# An antibody Fv against peptidylprolyl isomerase

The target is a peptidylprolyl isomerase, an enzyme that interconverts cis and trans peptide bonds preceding proline.

Target sequence: MGVTKTTHQEGSGAQPTAGQTVTIEYTGYLKDTSKPDNKGKQFDSSVGKSDFVVQIGVGKVIQGWDEGVTQMKVGEKATLDITADYGYGARGFPGAIPPNSDLIFDVHLKNVK

The site is a largely hydrophobic pocket around Tyr26, Val61, Ile62, Trp65 and Tyr88, bordered by loops carrying Lys60 and Arg91 to Gly95.

Starting Fv: VH: QVQLKQSGPGLVQPSQSLSITCTVSGFKLSPPYDHWVRQSPGKGLEWLGVIDPLGLTFYNTPFTSRLSINKDNSKSQVFFKMNSLQSNDTAIYYCAREKNKYGTGFAYWGQGTLVTVSA VL: DILLTQSPVILSVSPGERVSFSCRASQSVGDNLHWYQQRTNGSPRLLIKYASTRASGIPSRFSGSGSGTDFTLSINSVESEDIADYYCQQALSTNQTFGAGTKLELK

Modelled complex:
Amino acid sequence: MGVTKTTHQEGSGAQPTAGQTVTIEYTGYLKDTSKPDNKGKQFDSSVGKSDFVVQIGVGKVIQGWDEGVTQMKVGEKATLDITADYGYGARGFPGAIPPNSDLIFDVHLKNVK
Amino acid sequence: QVQLKQSGPGLVQPSQSLSITCTVSGFKLSPPYDHWVRQSPGKGLEWLGVIDPLGLTFYNTPFTSRLSINKDNSKSQVFFKMNSLQSNDTAIYYCAREKNKYGTGFAYWGQGTLVTVSA
Amino acid sequence: DILLTQSPVILSVSPGERVSFSCRASQSVGDNLHWYQQRTNGSPRLLIKYASTRASGIPSRFSGSGSGTDFTLSINSVESEDIADYYCQQALSTNQTFGAGTKLELK
């Protein structure tokens, strides 16, 4: 399936389309089904830092974000459950993402423009 | 046509910091993995580190205490900073980008920035 | 770190000859071995990825082979524009490494 979105707070604003710029607050975890909410080790977060600003739906981020965030509305808080092939794949990322890691992201879509 | 253009100082005093900006243009759809590599006569090509699409970084072990890679997605810029330079840090510094995922080879390279650390 | 040993240091050939470059890894890297060309005053240029796959735009006279620890880059008919330094790179380990290079020159 690639990515599954679970909404925790509904949004009331615009839904981004491919090519638009989004502003996101997020926290990313390695998926670990032995842990509460399947949240294993946290590997990254924008909380307490600048929000993440990127053009969405155009391959500038992992595929799970491109497909998951474009299903969200501004104001929404959701969890994205992302399979490895929609994330960092068989190679992972050194120091943070092991090979073939599924990922859990908590995402707050703050703006679209 | 993907281009990586580098800017930054060429002459640096000992113990000072080096900052280089890599500006990327013409990029097509693929997640950006941006690397930094330096080249010197004594050590050849040395991989220094990488920044991924979300801003995660990993640095080659000898450089972890003095290297910082950051980026600004809105300006398509990647920033390289290295502290405490000494004469053996004299090298040509390159930014490079992979075409697809991590570990697939550096398909795009900047023109290089010659950095000379005075003795 | 995985050490890559390239040999020979210098290759001297005539135009039209076949030439081969050797790269040996200190431990297996599978097929995670890439080759680069660097002309004088130029940036490195990706030639071969994953031991044997030509990168986009690379002439068919370039080929790569090998896996594990022993890798070969070949040019089946050297042209004058091929005068350059050639480097192998492994991308398997956490710290990526390059070989020291082989210089190709014309006789």

Binder residues are marked H: (heavy) or L: (light) and numbered sequentially along each chain; unprefixed residues are the target's. All structures and binding effects are computed estimates, untested by experiment.

## Variant 1

The changes are H:Tyr33Trp/H:Leu54Met/H:Tyr102Gly/L:Thr94Asp. Initially, H:Tyr33 touches Tyr88 and Phe93, H:Tyr102 touches Phe93 and Pro94, and L:Thr94 grazes Pro94. H:Leu54 sits among Phe52, Val61, Trp65 and Phe105, its backbone hydrogen-bonded to Tyr26.

Assuming the binder acquires all four, the complex is predicted to be far more stable, and this becomes the baseline.

H:Trp33 adds Arg91 and Pro94, H:Met54 trades Tyr26 and Phe52 for Ile62, and L:Asp94 hydrogen-bonds to the Gly95 backbone. H:Gly102 gives up the tyrosine's packing, while H:Glu98 gains a salt bridge to Arg91. Fuller engagement of this loop may explain the gain, though no single change can be credited.

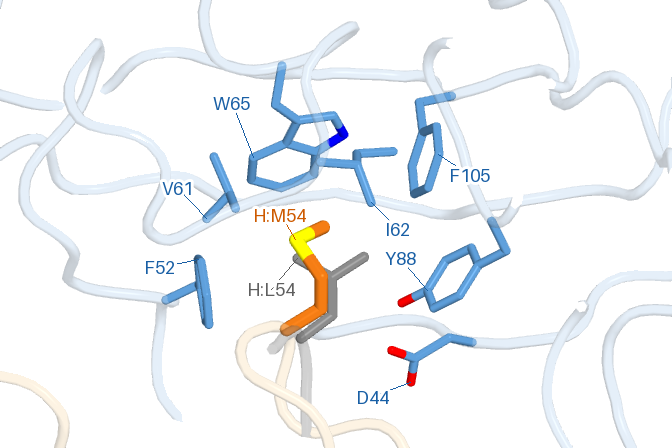
H:Leu54Met, old side chain gray and new orange, with target residues including Val61, Ile62 and Trp65 in blue. The close-ups each come from a single predicted structure, whose polar contacts are dashed; a bond that most other predictions lack is treated as absent in the text.

## Variant 2

H:Phe58Leu replaces a CDR-H2 ring lying against Phe93, Pro94 and Gly95. When it enters the baseline, predicted binding is greatly weakened. Leucine misses Gly95, H:Trp33 loses Pro94, and H:Leu56 loses Phe43 and Ile97. The flat ring may help seat the binder on this loop.

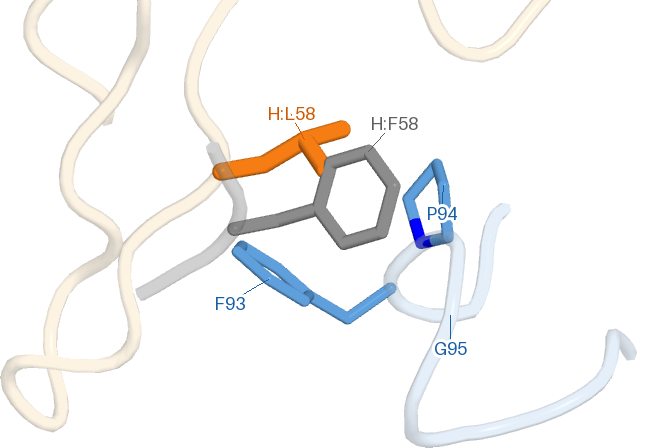
H:Phe58Leu beside Phe93, Pro94 and Gly95.

## Variant 3

Next is H:Pro31Asp/H:Trp33Pro/H:Asp52Ser/H:Gly102Tyr. H:Pro31 touches Gly59 and Lys60, H:Trp33 spans Tyr88 and the Arg91 loop, H:Asp52 hydrogen-bonds to Tyr88, and H:Gly102 grazes Arg91. The short version: likely far worse binding.

H:Asp31 pairs with Lys60 and H:Tyr102 reaches Pro94, but H:Pro33 makes no lasting contact, and the Tyr88 hydrogen bond and Arg91 salt bridge disappear. These losses probably outweigh the new charge pair.

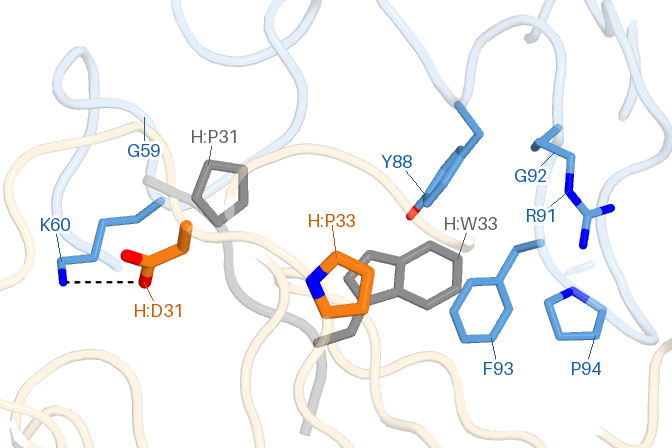
H:Trp33Pro and H:Pro31Asp with Lys60, Tyr88, Arg91 and Phe93.

## Variant 4

H:Pro53Asn alters a CDR-H2 residue that only brushes Phe52 and Lys60. With it, the binder likely ranks alongside the baseline. Asparagine hydrogen-bonds to the Lys60 backbone while H:Met54 loses Ile62, possibly an even trade.

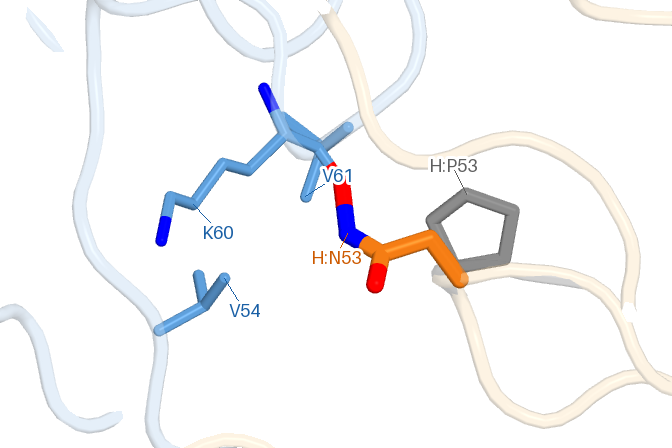
H:Pro53Asn near Val54, Lys60 and Val61.

## Variant 5

H:Asp52Glu lengthens the acid that hydrogen-bonds to Tyr88 and touches Phe93. Assuming the binder acquires it, the complex is expected to be about as stable as before. Glutamate keeps both interactions, suggesting that either length can position the carboxylate.

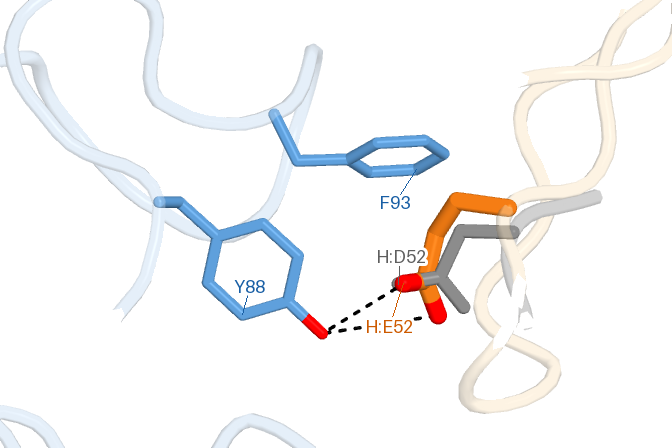
H:Asp52Glu with Tyr88 and Phe93.

## Variant 6

H:Leu29Tyr changes a CDR-H1 residue resting on Val58. When it is introduced, modeled binding is essentially unchanged. Tyrosine finds no steady partner, so the Val58 contact seems dispensable.

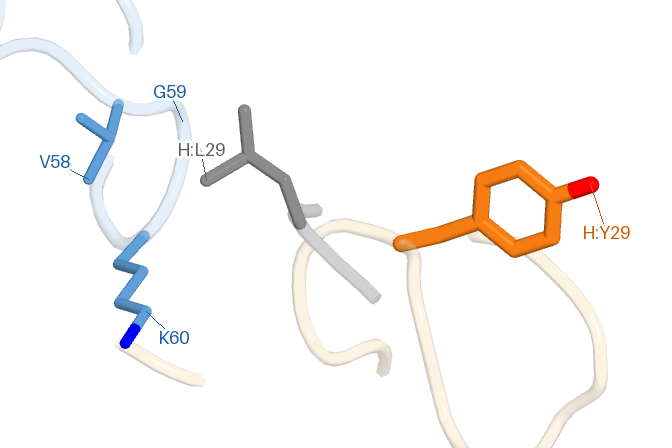
H:Leu29Tyr near Val58, Gly59 and Lys60.

## Variant 7

H:Gly103Asp adds charge at a CDR-H3 position without persistent target contact. The short version: likely better binding, making this the new baseline.

Aspartate also stays clear of the target. Elsewhere, H:Ser30 gains a hydrogen bond to the Gly59 backbone, H:Leu56 trades Ile97 for Tyr88, and L:Asp94 loses its Gly95 bond. The benefit may be indirect, perhaps through a less flexible CDR-H3.

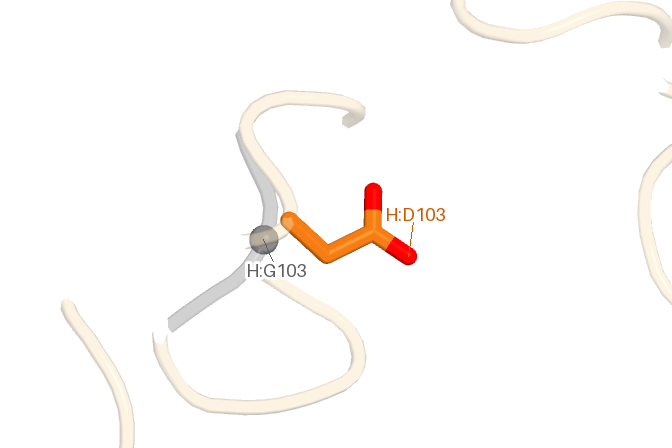
H:Gly103Asp, with no target residue close enough to draw.

## Variant 8

H:Ser30Asp/H:Trp33Tyr/H:Phe58His/H:Gly102Tyr alters the serine bonded to Gly59, two rings on Phe93 and Pro94, and the glycine near Arg91. With these changes, the binder likely ranks below the baseline.

H:Asp30 loses the hydrogen bond and H:His58 retains only Pro94. H:Tyr33 bonds to the Gly92 backbone but releases Tyr88 and Pro94, while H:Tyr102 merely skims Arg91. Reduced packing is a plausible cause.

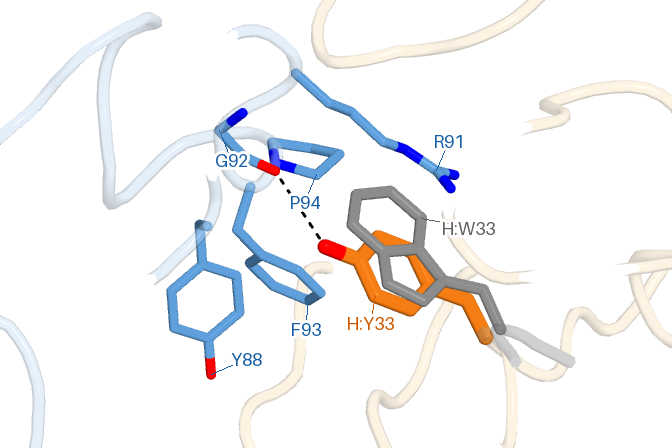
H:Trp33Tyr with Tyr88, Arg91, Gly92, Phe93 and Pro94.

## Variant 9

This variant carries H:Ser30Pro/H:Met54Arg/H:Thr57Asp/H:Phe58Tyr. Beforehand, H:Ser30 bonds to Gly59, H:Met54 contacts Val61, Ile62 and Trp65, H:Thr57 grazes Phe93, and H:Phe58 covers Phe93 to Gly95. Assuming the binder acquires the set, the predicted complex is far less stable.

H:Arg54 leaves methionine's partners, hydrogen-bonding to Tyr26 and Tyr88 and pairing with Asp44. H:Pro30 loses the Gly59 bond, while positions H:57 and H:58 keep their contacts. Burying a charge may cost more than the new bonds repay, although arginine is not tested alone.

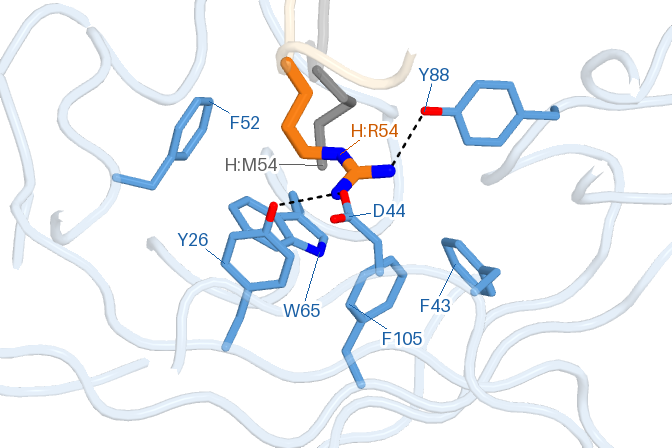
H:Met54Arg among Tyr26, Asp44, Trp65 and Tyr88.

## Variant 10

H:Phe58Leu returns on the current baseline, again removing the ring on Phe93, Pro94 and Gly95. When it is introduced, predicted binding is weakened. Only the Gly95 contact goes this time, hinting that branched leucine itself fits this surface less well.

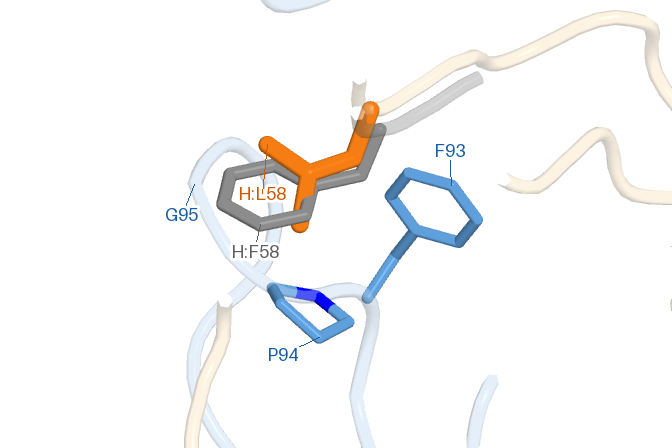
H:Phe58Leu against Phe93, Pro94 and Gly95.

## Variant 11

H:Ser30Lys/H:Asp52Thr/H:Glu98Val/L:Asp94Glu replaces partners of Gly59, Tyr88, Arg91 and Pro94, respectively. The short version: likely far worse binding. The binder cannot be placed reliably, so its new contacts are unknown. Disturbing two hydrogen bonds and a salt bridge together may be responsible.

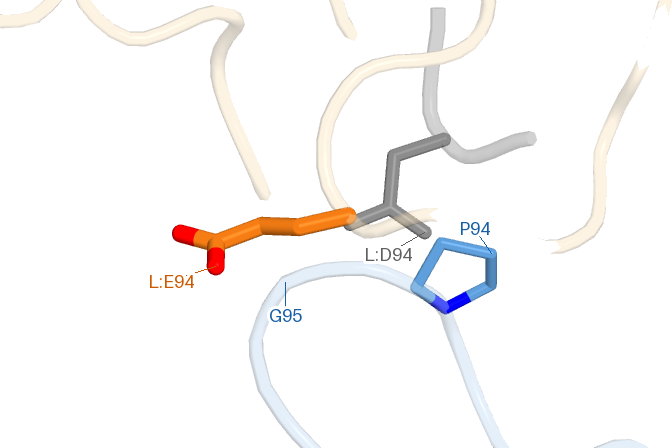
L:Asp94Glu with Pro94 and Gly95.

## Variant 12

H:Phe58His alone swaps the ring on Phe93, Pro94 and Gly95 for a smaller, polar one. With it, the binder likely ranks level with the baseline.

Histidine touches only Pro94, and L:Asp94 regains its Gly95 bond. Leucine keeps more packing partners yet fares worse, so ring shape may matter more than any one contact. Variant 8's decline probably involves its other changes.

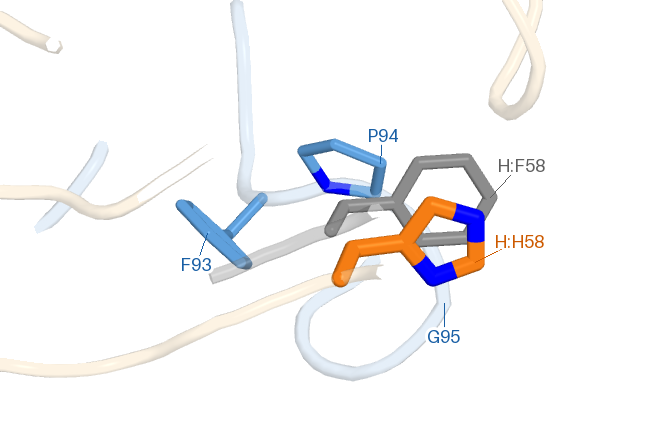
H:Phe58His beside Phe93, Pro94 and Gly95.

## Variant 13

L:Asn32Glu changes a CDR-L1 residue with no regular target partner. Assuming the binder acquires it, computed stability of the complex stays about the same. Glutamate is equally unengaged, presumably lying outside the interface.

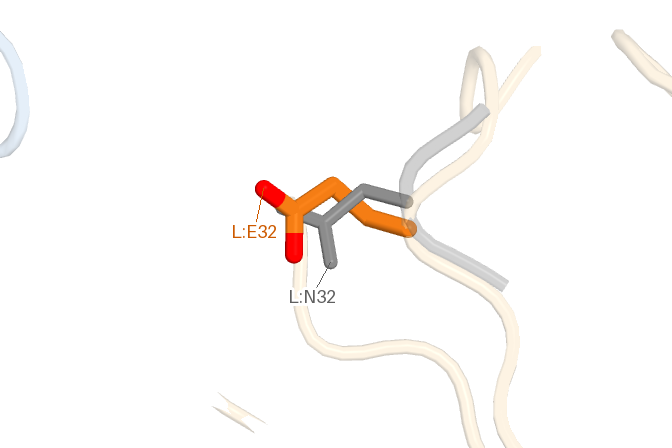
L:Asn32Glu, with no target residue near enough to show.

## Variant 14

The changes are H:Ser30Arg/H:Leu56Tyr/H:Phe58Tyr/H:Thr104Ile. H:Leu56 nestles against Phe43, Asp44, Tyr88 and Phe93. H:Ser30 holds Gly59, H:Phe58 covers Phe93 to Gly95, and H:Thr104 brushes Arg91. When all four are introduced, predicted binding is sharply weakened.

H:Tyr56 hydrogen-bonds to Asp44 but loses Phe43, and H:Arg30 loses the Gly59 bond. H:Tyr58 keeps its partners and H:Ile104 meets Arg91. Crowding at H:56 is possible, but the contacts do not clearly explain so large a drop.

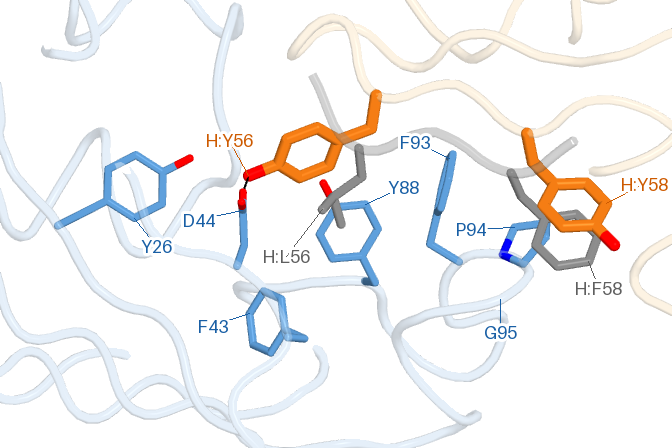
H:Leu56Tyr and H:Phe58Tyr with Phe43, Asp44, Phe93 and Pro94.

## Variant 15

H:Ser30Asp/H:Leu56Phe/H:Phe58Val/H:Thr104Ala revisits the same neighbors of Gly59, Phe43, Pro94 and Arg91. The short version: likely much worse binding.

H:Phe56 adds Tyr26, H:Val58 keeps the loop contacts, H:Ala104 still grazes Arg91, and H:Asp30 loses the Gly59 bond. That lost bond, extra bulk at H:56 or the missing ring at H:58 could each contribute.

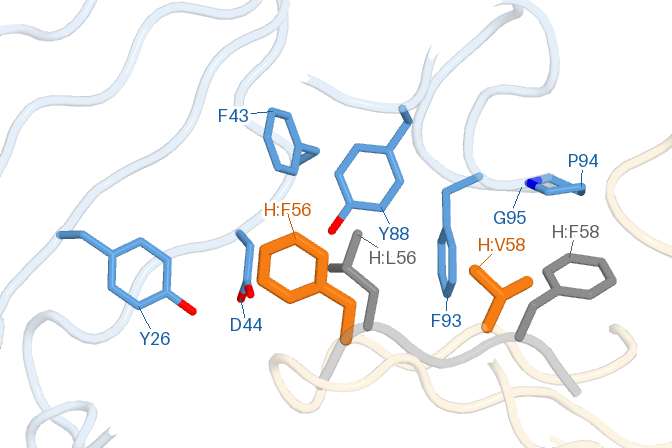
H:Leu56Phe and H:Phe58Val with Tyr26, Phe43, Phe93 and Pro94.

## The final design

Variant 7 is the best overall, predicted to bind far better than the start. It carries H:Tyr33Trp/H:Leu54Met/H:Tyr102Gly/H:Gly103Asp/L:Thr94Asp.

Final Fv: VH: QVQLKQSGPGLVQPSQSLSITCTVSGFKLSPPWDHWVRQSPGKGLEWLGVIDPMGLTFYNTPFTSRLSINKDNSKSQVFFKMNSLQSNDTAIYYCAREKNKGDTGFAYWGQGTLVTVSA VL: DILLTQSPVILSVSPGERVSFSCRASQSVGDNLHWYQQRTNGSPRLLIKYASTRASGIPSRFSGSGSGTDFTLSINSVESEDIADYYCQQALSDNQTFGAGTKLELK

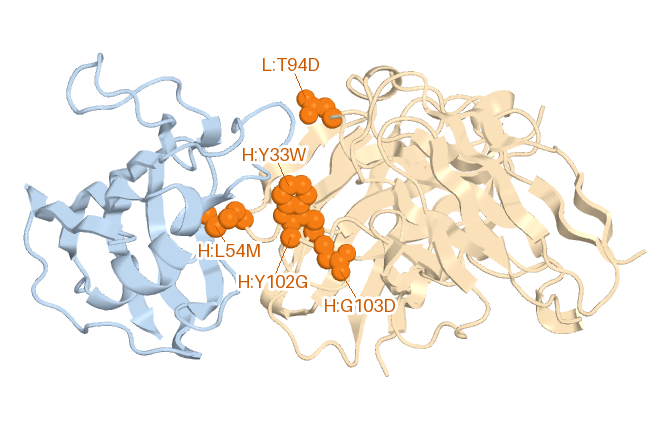
The final complex, target pale blue and binder pale orange, with changed side chains as orange spheres.

## What this target wants

The predictions favor a heavy-chain-led interface, with nonpolar H:Met54 in the pocket, moderately sized H:Leu56 against Phe43, and H:Trp33, H:Val50 and H:Phe58 around Phe93. Polar support comes from H:Ser30 at Gly59, either acid at H:52 facing Tyr88, and H:Glu98 at Arg91.

Single changes give the clearest guidance: phenylalanine or histidine over leucine at H:58, and aspartate over glycine at H:103. Combined changes argue more tentatively against proline at H:33, arginine at H:54, aromatic bulk at H:56, and removing several polar anchors at once. An added hydrogen bond or salt bridge does not reliably improve predicted binding when existing packing is lost.